# Reading a nanobody interface with a fungal DRBM domain

The surface this nanobody covers is a stretch of helix and the neighboring strands of a DRBM domain-containing protein from Amanita muscaria. All structures and changes in binding described here are computed predictions, not measurements.

Target sequence: MSSQDQQQNQAQQVEHNRMWLNNFVQGRQLGNITYNDEENLQEQTWTATVQLNGTNIGTGQAGSKKGARENAAREGLAFLQSQHGN

Starting nanobody: QVQLVETGGGLVQTGGSLRLSCKASGRISYILFMGWFRQAPGKERDFVAKISRSGSVTTYADSVKGRFTISRDNASNMVYLLMNNLKPEDTAVYYCAAEIVWLDSSGRARSETYWGQGTQVTVSS

A model of the two together, with the target as the first chain:
């Protein structure tokens, strides 16, 4: 496996938290994922909160709406995985 | 059952500093947010600061921005509030809060906010 293949694989994994969260929730029939986004114009940042059936399961911040949602999804996925690790 | 215990309150002069600590213990599933609220005599309980699990998202009340800093240690389930440049208006009972989230037996996400008993902060002229 070349260095280019390893770098490509890592970049693809980093961009997929929203997909992984959605697949986790849909595959286990846990309900519906929604996002709430808020922009801070002075700081030029976005904050996203992800909900499962209206309950907050993760929050993330980044310089873009997409990035904030990815970070929120990573936190939400970590929560769900902690509940199924037993 | 979750317990939150605050420490670090006390009497301090205007311009002084205090550091509050809060430890969450008991049957803890997953702590999503931790934060601080305060209640002055005759007033409603007011938001002060909160911090996300990752520590990357913090929110402060306008009245404390630039003077107070919230931080968190997930390994010990601790949250801290460093209070600098204290003013008489900061006098209040300070309460720690934690938002805990879990999946119930049907797989639905549930959350509940737990509160500490409070610690008194008094800022004299």
């Amino acid at each position: 496996m070349s260095s280019q293949d390893q770098q490509q694989n890592q970049a693809q994994q980093v961009e997929h938290n929203r997909m992984w969260l959605n697949n986790f929730v849909q595959g286990r029939q846990l309900g519906n994922i929604t996002y709430n986004d808020e922009e801070n114009l002075q700081e030029q940042t976005w904050t996203a909160t992800v909900q499962l059936n209206g309950t907050n399961i993760g929050t993330g911040q980044a310089g873009s709406k997409k990035g904030a949602r990815e970070n929120a999804a990573r936190e939400g996925l970590a929560f769900l995985q902690s509940q199924h690790g037993n | 059952q979750v317990q939150l215990v605050e420490t670090g309150g006390g009497l301090v002069q205007t311009g002084g500093s205090l550091r509050l600590s809060c430890k969450a213990s008991g049957r803890i599933s997953y702590i999503l947010f931790m934060g601080w609220f305060r209640q002055a005599p005759g007033k409603e309980r007011d938001f002060v600061a909160k911090i996300s699990r990752s520590g990357s998202v913090t929110t402060y009340a306008d009245s404390v921005k630039g003077r107070f800093t919230i931080s968190r240690d997930n390994a010990s389930n601790m949250v801290y509030l460093l209070m600098n440049n204290l003013k008489p208006e900061d006098t209040a009972v300070y309460y720690c809060a934690a938002e805990i989230v879990w999946l119930d037996s049907s797989g639905r996400a549930r959350s509940e906010t737990y509160w500490g008993q409070g610690t008194q902060v008094t800022v004299s002229s």

Numbering runs sequentially along each chain rather than following an antibody scheme, and every change is made in the binder.

The target's helix presents E75, A78, F79, L80, S82 and Q83, while its strands present L52 and the run from T55 to Q61. In the starting model, the binder's CDR1 loop spans helix and strands, CDR2 lies by E75 and T59, and CDR3 reaches from F79 across to T55.

## 1. Positions 30, 32 and 33

Do Y to I at position 30, L to W at position 32 and F to M at position 33 give the target a stronger partner than the starting design? No, the prediction is a far weaker one.

In CDR1, I30 trades tyrosine's contacts with target A78, F79 and S82 for Q83, W32 spreads onto G58 and F79, and M33 only grazes T59. Binder L103 also loses its packing against the helix, suggesting a wider shift that the new contacts cannot offset.

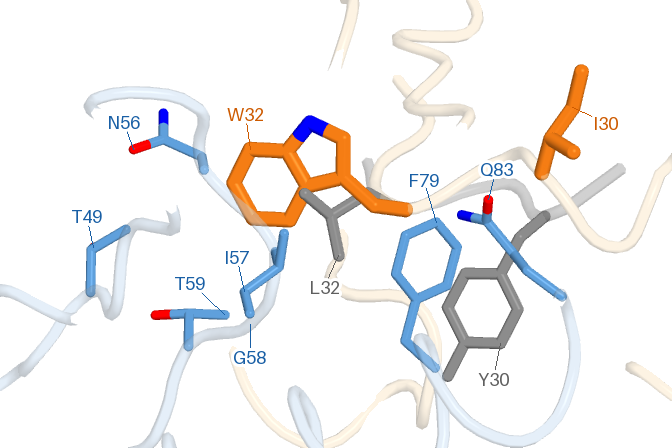
L to W at position 32 and Y to I at position 30 near target N56, I57, F79 and Q83, with old side chains gray, new ones orange and target residues blue. Only one of the repeated predictions is pictured each time, with dashes for its possible hydrogen bonds; the text follows the consensus of the predictions, so the two can differ.

## 2. Positions 32, 57 and 107

Where does a variant with L to I at position 32, V to I at position 57 and G to E at position 107 stand against the best design so far? Far behind in predicted binding.

Binder L32 originally rests on target N56 and I57, V57 on T59 and G60, and G107 just reaches the target's L30. The variant has no reliable modelled pose, so contacts cannot identify the cause.

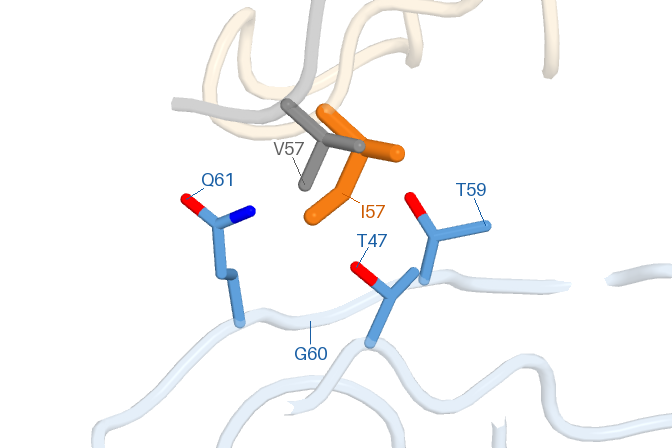
V to I at position 57, with target T59, G60 and Q61.

## 3. Positions 30, 52 and 56

Would Y to F at position 30, S to K at position 52 and S to A at position 56 improve the binder? Probably not; predicted binding is worse.

F30 keeps tyrosine's helix contacts and adds target E75, while A56 loses a faint touch on Q61. K52 moves from the edge of E75 onto T59, and binder F33 and V57 lose their strand packing. The long lysine may crowd them out.

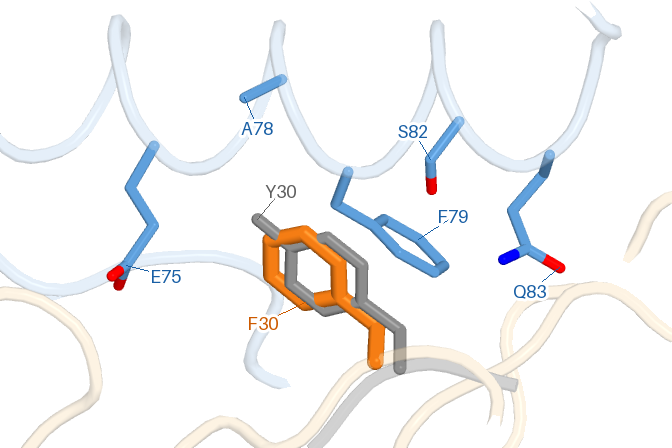
Y to F at position 30, with target E75, A78, F79 and S82.

## 4. Positions 54, 57 and 109

Are S to Y at position 54, V to L at position 57 and A to H at position 109 neutral for binding? No, together they are predicted to be very detrimental.

Binder S54 and A109 originally make backbone hydrogen bonds to target E75 and T55, and V57 lies against the strand. Larger side chains may not fit such close approaches, but no dependable pose emerges to show it.

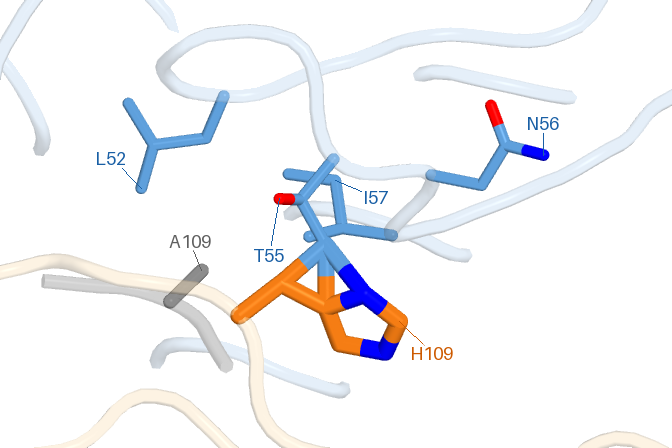
A to H at position 109, with target L52, T55 and N56.

## 5. Positions 30, 32 and 109

Does the target gain a stronger partner from Y to F at position 30, L to H at position 32 and A to Q at position 109? No, a much weaker one is predicted.

F30 stays aromatic, but H32 and Q109 put polar groups where nonpolar side chains meet target I57 and L52. That could be costly, although the variant's placement is too uncertain to tell.

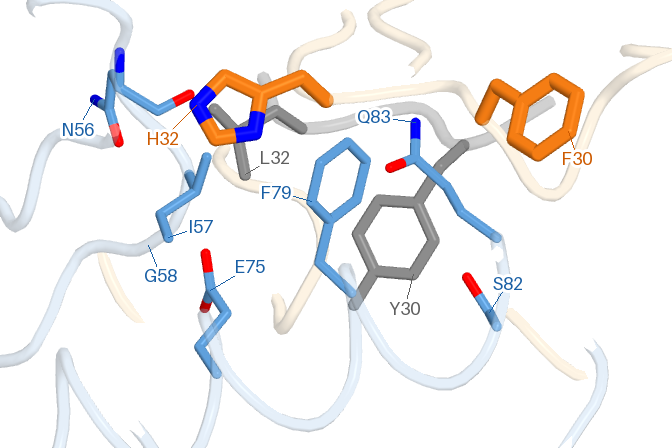
Y to F at position 30 and L to H at position 32, with target N56, I57, F79 and S82.

## 6. Positions 32, 54 and 103

How does a variant with L to V at position 32, S to T at position 54 and L to W at position 103 compare with the best design so far? Its computed binding falls far behind.

Binder L103 normally nestles against target F79, L80 and Q83. Tryptophan is much bulkier, while V32 and T54 add branching near the backbone. Without a trustworthy pose, these possible causes remain speculation.

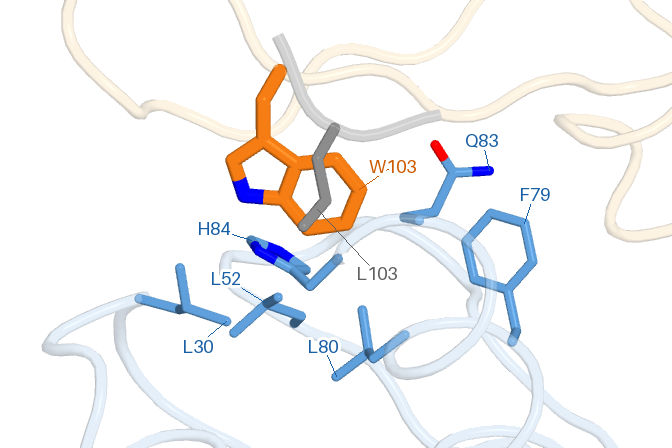
L to W at position 103, with target F79, L80, Q83 and H84.

## 7. Position 111

Would S to N at position 111 make the binder better? Probably not; the prediction is far worse.

This CDR3 serine only brushes target T55, yet the variant finds no convincing pose. So slight a contact does not explain the loss; the serine may help shape its own loop.

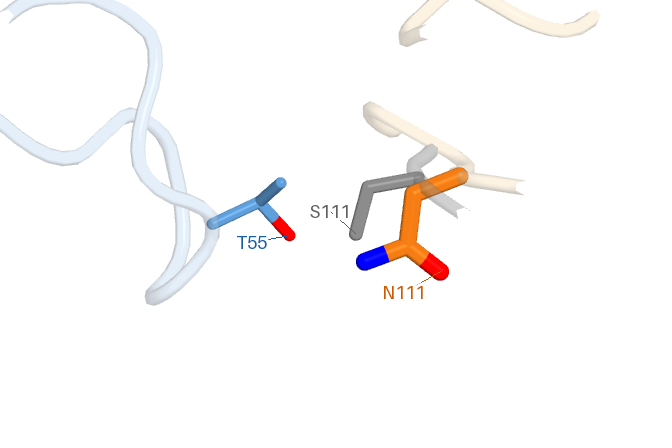
S to N at position 111, with target T55.

## 8. Positions 52, 54 and 111

Is it neutral to change S to D at position 52, S to N at position 54 and S to L at position 111? No, it is expected to harm binding.

D52 places a negative charge beside the target's negative E75, and N54 loses the backbone hydrogen bond to that glutamate. L111 only skims target T55 and N56, while binder Y30 leaves S82. Repulsion and the lost bond are plausible causes.

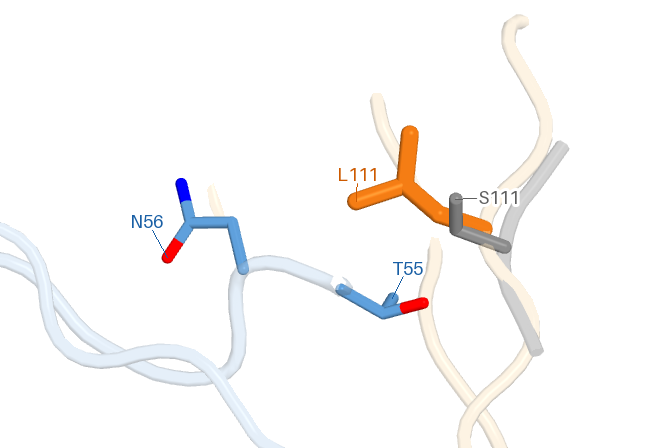
S to L at position 111, with target T55 and N56.

## 9. Position 33

Does F to G at position 33 give the target a stronger partner? Yes, a stronger one is predicted, and this variant becomes the best design so far.

Glycine gives up the ring's packing on target T59. In exchange, binder R53 packs against target E75 and S54 gains a hydrogen bond to it. Removing the ring may let CDR2 settle against the helix.

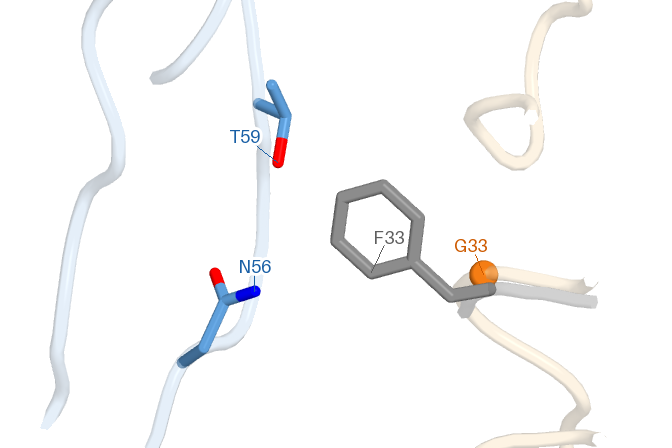
F to G at position 33, with target N56 and T59.

## 10. Position 108

Where does R to S at position 108 leave the binder? About level with the best design so far in predicted binding, so R108 stays.

The CDR3 arginine scarcely reaches target N53, and serine makes no lasting contact. Binder L32 also loses its packing on target N56, apparently at little cost.

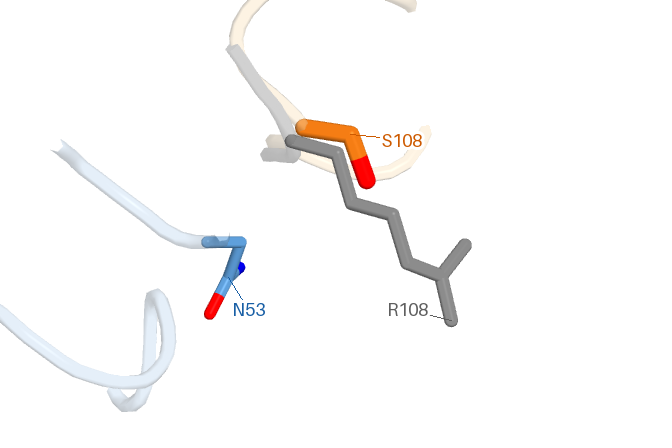
R to S at position 108, with target N53.

## 11. Position 30

Would Y to L at position 30 help? Probably not; computed binding is far worse.

Tyrosine lies against target F79 and S82, whereas leucine only grazes F79 and Q83. Other binder residues move onto F79, but R53 loses its packing on target E75 and S54 its backbone bond. A broad ring here seems to help seat the neighboring loop too.

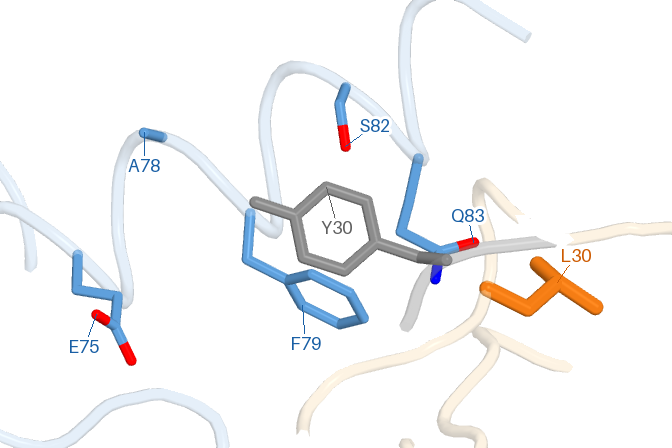
Y to L at position 30, with target E75, F79, S82 and Q83.

## 12. Positions 32, 52 and 103

Are L to D at position 32, S to R at position 52 and L to V at position 103 neutral? No, the set is predicted to be highly detrimental.

D32 brings charge to a site beside target I57, R52 adds bulk near T59 and E75, and V103 shortens the side chain facing F79 and L80. Any could matter, since no credible pose is available.

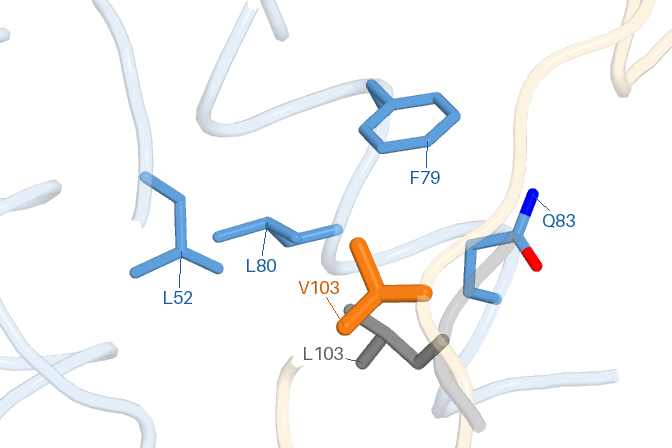
L to V at position 103, with target F79, L80 and Q83.

## 13. Positions 32, 57 and 103

Do L to F at position 32, V to S at position 57 and L to F at position 103 make a stronger partner? No, a far weaker one by prediction.

Rigid rings replace the binder's leucines at both strand and helix, and serine removes nonpolar surface facing target T59, G60 and Q61. The pose is unresolved, leaving the cause open.

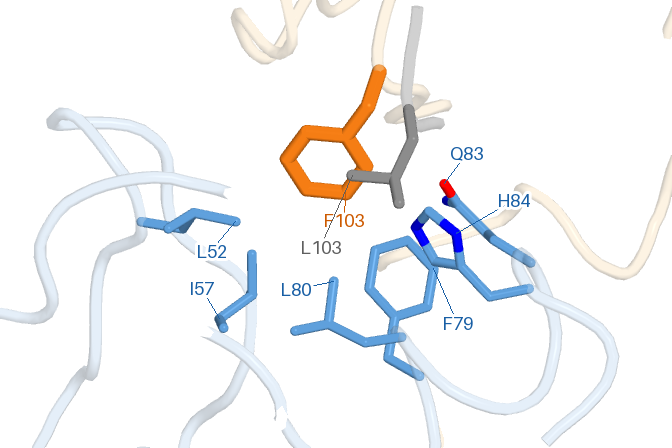
L to F at position 103, with target L52, F79, L80 and Q83.

## 14. Positions 30, 52 and 53

Where does a variant with Y to W at position 30, S to N at position 52 and R to H at position 53 stand? Ahead in predicted binding, and all three changes are carried forward.

W30 covers target A78 as well as F79 and S82. Where serine barely reached, N52 hydrogen-bonds to both target E75 and the T59 backbone, linking helix and strand. H53 still packs on E75, though arginine's backbone bond and one bond from binder S54 disappear. The broader ring and bridging amide may both contribute.

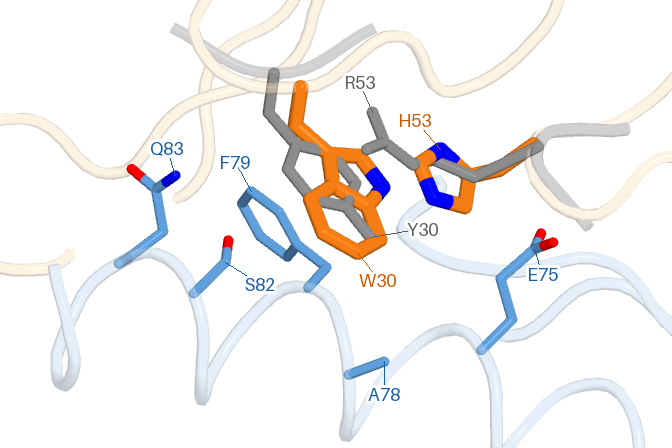
Y to W at position 30 and R to H at position 53, with target E75, A78, F79 and S82.

## 15. Positions 32, 52 and 103

Would L to N at position 32, N to Y at position 52 and L to F at position 103 improve matters? Probably not; modelled binding is much worse.

N32 exchanges packing on target N56 and I57 for a bond to the N56 backbone. Y52 rests on T59 but loses asparagine's bridge. F103 reaches further, to the target's L30 and L52, yet loses the backbone bond to Q83. Wider contact apparently does not make up for these losses.

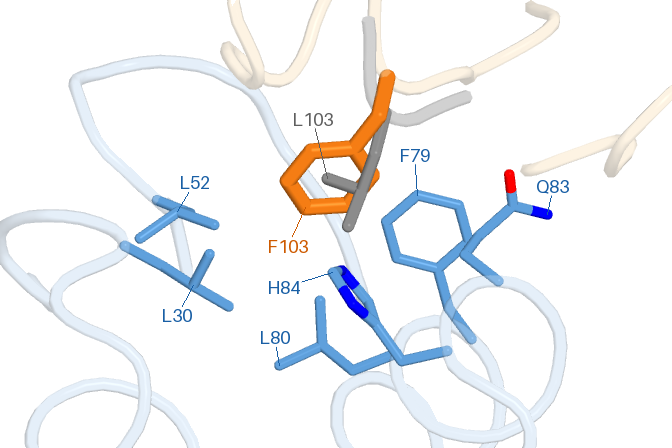
L to F at position 103, with target L30, L52, F79 and Q83.

## 16. Positions 101, 103 and 107

Are V to L at position 101, L to I at position 103 and G to K at position 107 neutral? No, they are expected to weaken binding greatly.

All three lie in CDR3, where V101 and L103 share target F79 and G107 borders the target's L30. Reshaping them together may disturb the loop, but the model cannot place this variant with confidence.

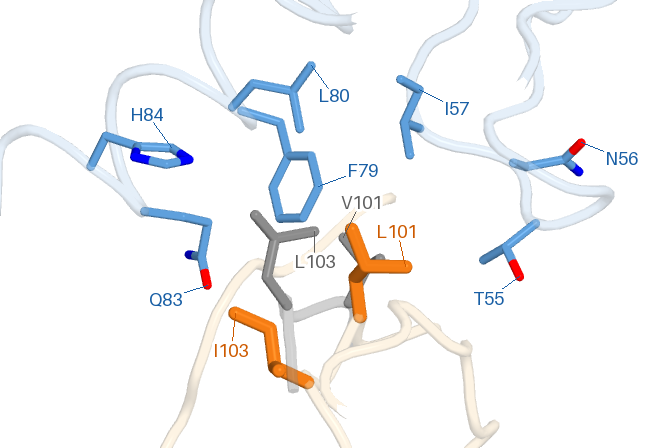
L to I at position 103 and V to L at position 101, laid onto the earlier design's pose, with target F79, L80 and Q83.

## 17. Positions 32, 56 and 107

Does the target get a stronger partner from L to F at position 32, S to T at position 56 and G to L at position 107? No, the computed result is far weaker.

Each gains a little contact: F32 extends to target G58, T56 brushes E75, and L107 packs on the target's L30. However, binder W30 comes away from A78, F79 and S82, which probably outweighs the gains.

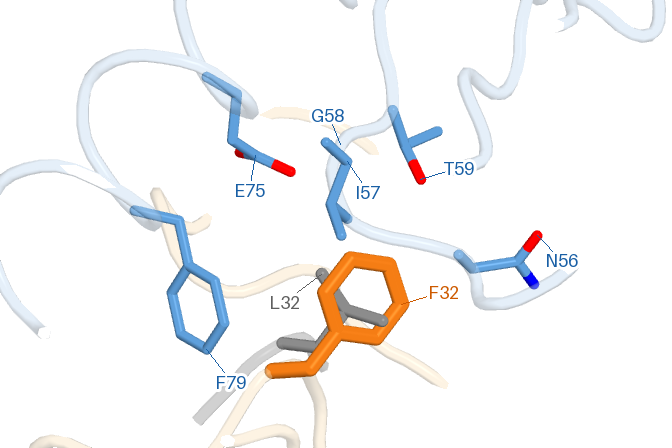
L to F at position 32, with target N56, I57 and G58.

## 18. Positions 52, 103 and 107

How do N to S at position 52, L to I at position 103 and G to A at position 107 fare against the best design so far? They fall behind in predicted binding.

S52 loses the bonds to target T59 and E75. I103 keeps most helix contacts but misses H84, and A107 remains marginal. The result fits a useful role for the asparagine bridge without isolating it.

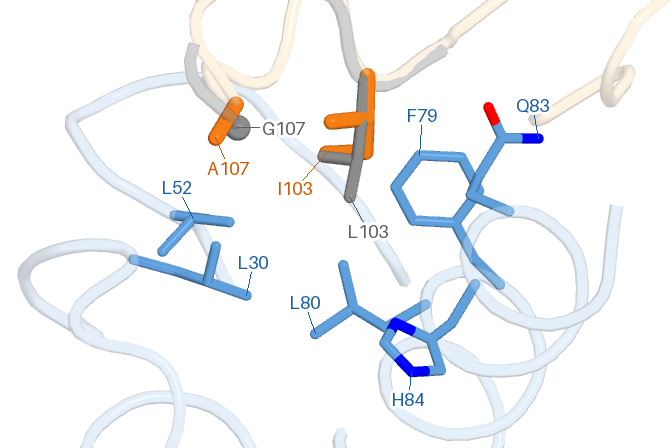
L to I at position 103 and G to A at position 107, with target L30, F79, Q83 and H84.

## 19. Positions 33, 56 and 110

Would G to I at position 33, S to T at position 56 and R to K at position 110 make the binder better? Probably, yes; predicted binding improves, and all three are kept.

I33 now lightly touches target N56. T56, like serine, has no stable contact, and K110, like arginine, only grazes target T55. Binder S54 regains a hydrogen bond to target E75, so the benefit may be indirect; these faint contacts explain little.

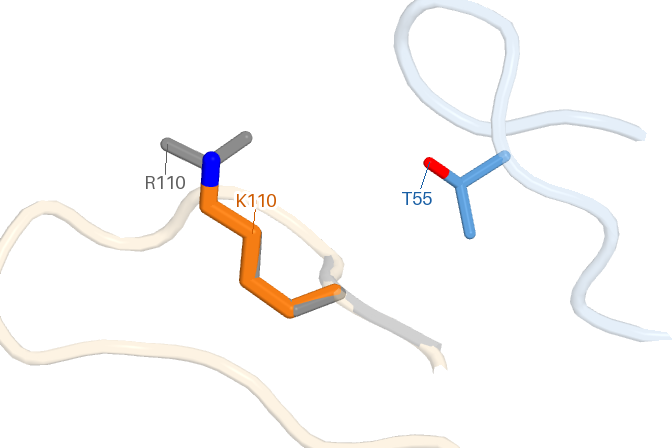
R to K at position 110, with target T55.

## The resulting design

The best design overall comes from variant 19 and carries W30, I33, N52, H53, T56 and K110. Its interface is modelled with confidence, and its predicted binding is far better than that of the starting design.

Final sequence: QVQLVETGGGLVQTGGSLRLSCKASGRISWILIMGWFRQAPGKERDFVAKINHSGTVTTYADSVKGRFTISRDNASNMVYLLMNNLKPEDTAVYYCAAEIVWLDSSGRAKSETYWGQGTQVTVSS

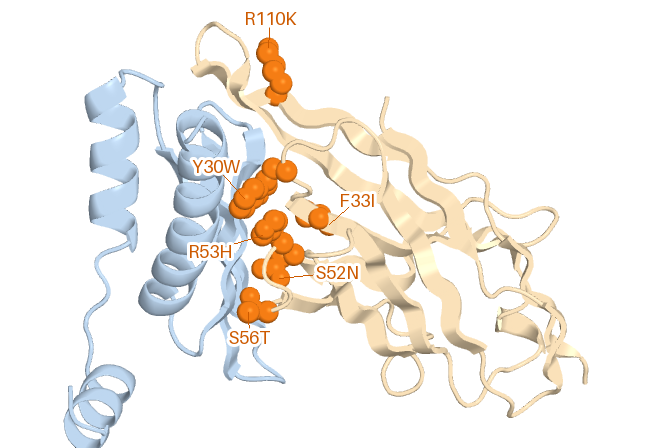
The whole final complex, with the target pale blue, the binder pale orange and side chains that differ from the start as orange spheres.

## What this target wants from a binder

On the helix, the predictions favor a broad aromatic side chain at binder position 30, lying over target A78, F79 and S82. Binder V101 and L103 complete the nonpolar cover of F79, while S29 and the L103 backbone hydrogen-bond to target Q83.

Around target E75, they favor uncharged polar partners: binder N52 bridging to the T59 backbone, H53 packing alongside and S54 supplying hydrogen bonds. On the strands, they favor modest nonpolar side chains, with binder L32 on N56 and I57, V57 on T59 to Q61, and A109 on L52 and T55.

The clearest things to avoid in the binder are leucine at 30, asparagine at 111 and, relative to glycine, phenylalanine at 33, each tested alone. Charged or bulky residues at 52 and replacements for L32 or L103 also accompany predicted losses, though always alongside other changes. Throughout, extra contact appears to be worth little when it unseats the binder from the helix.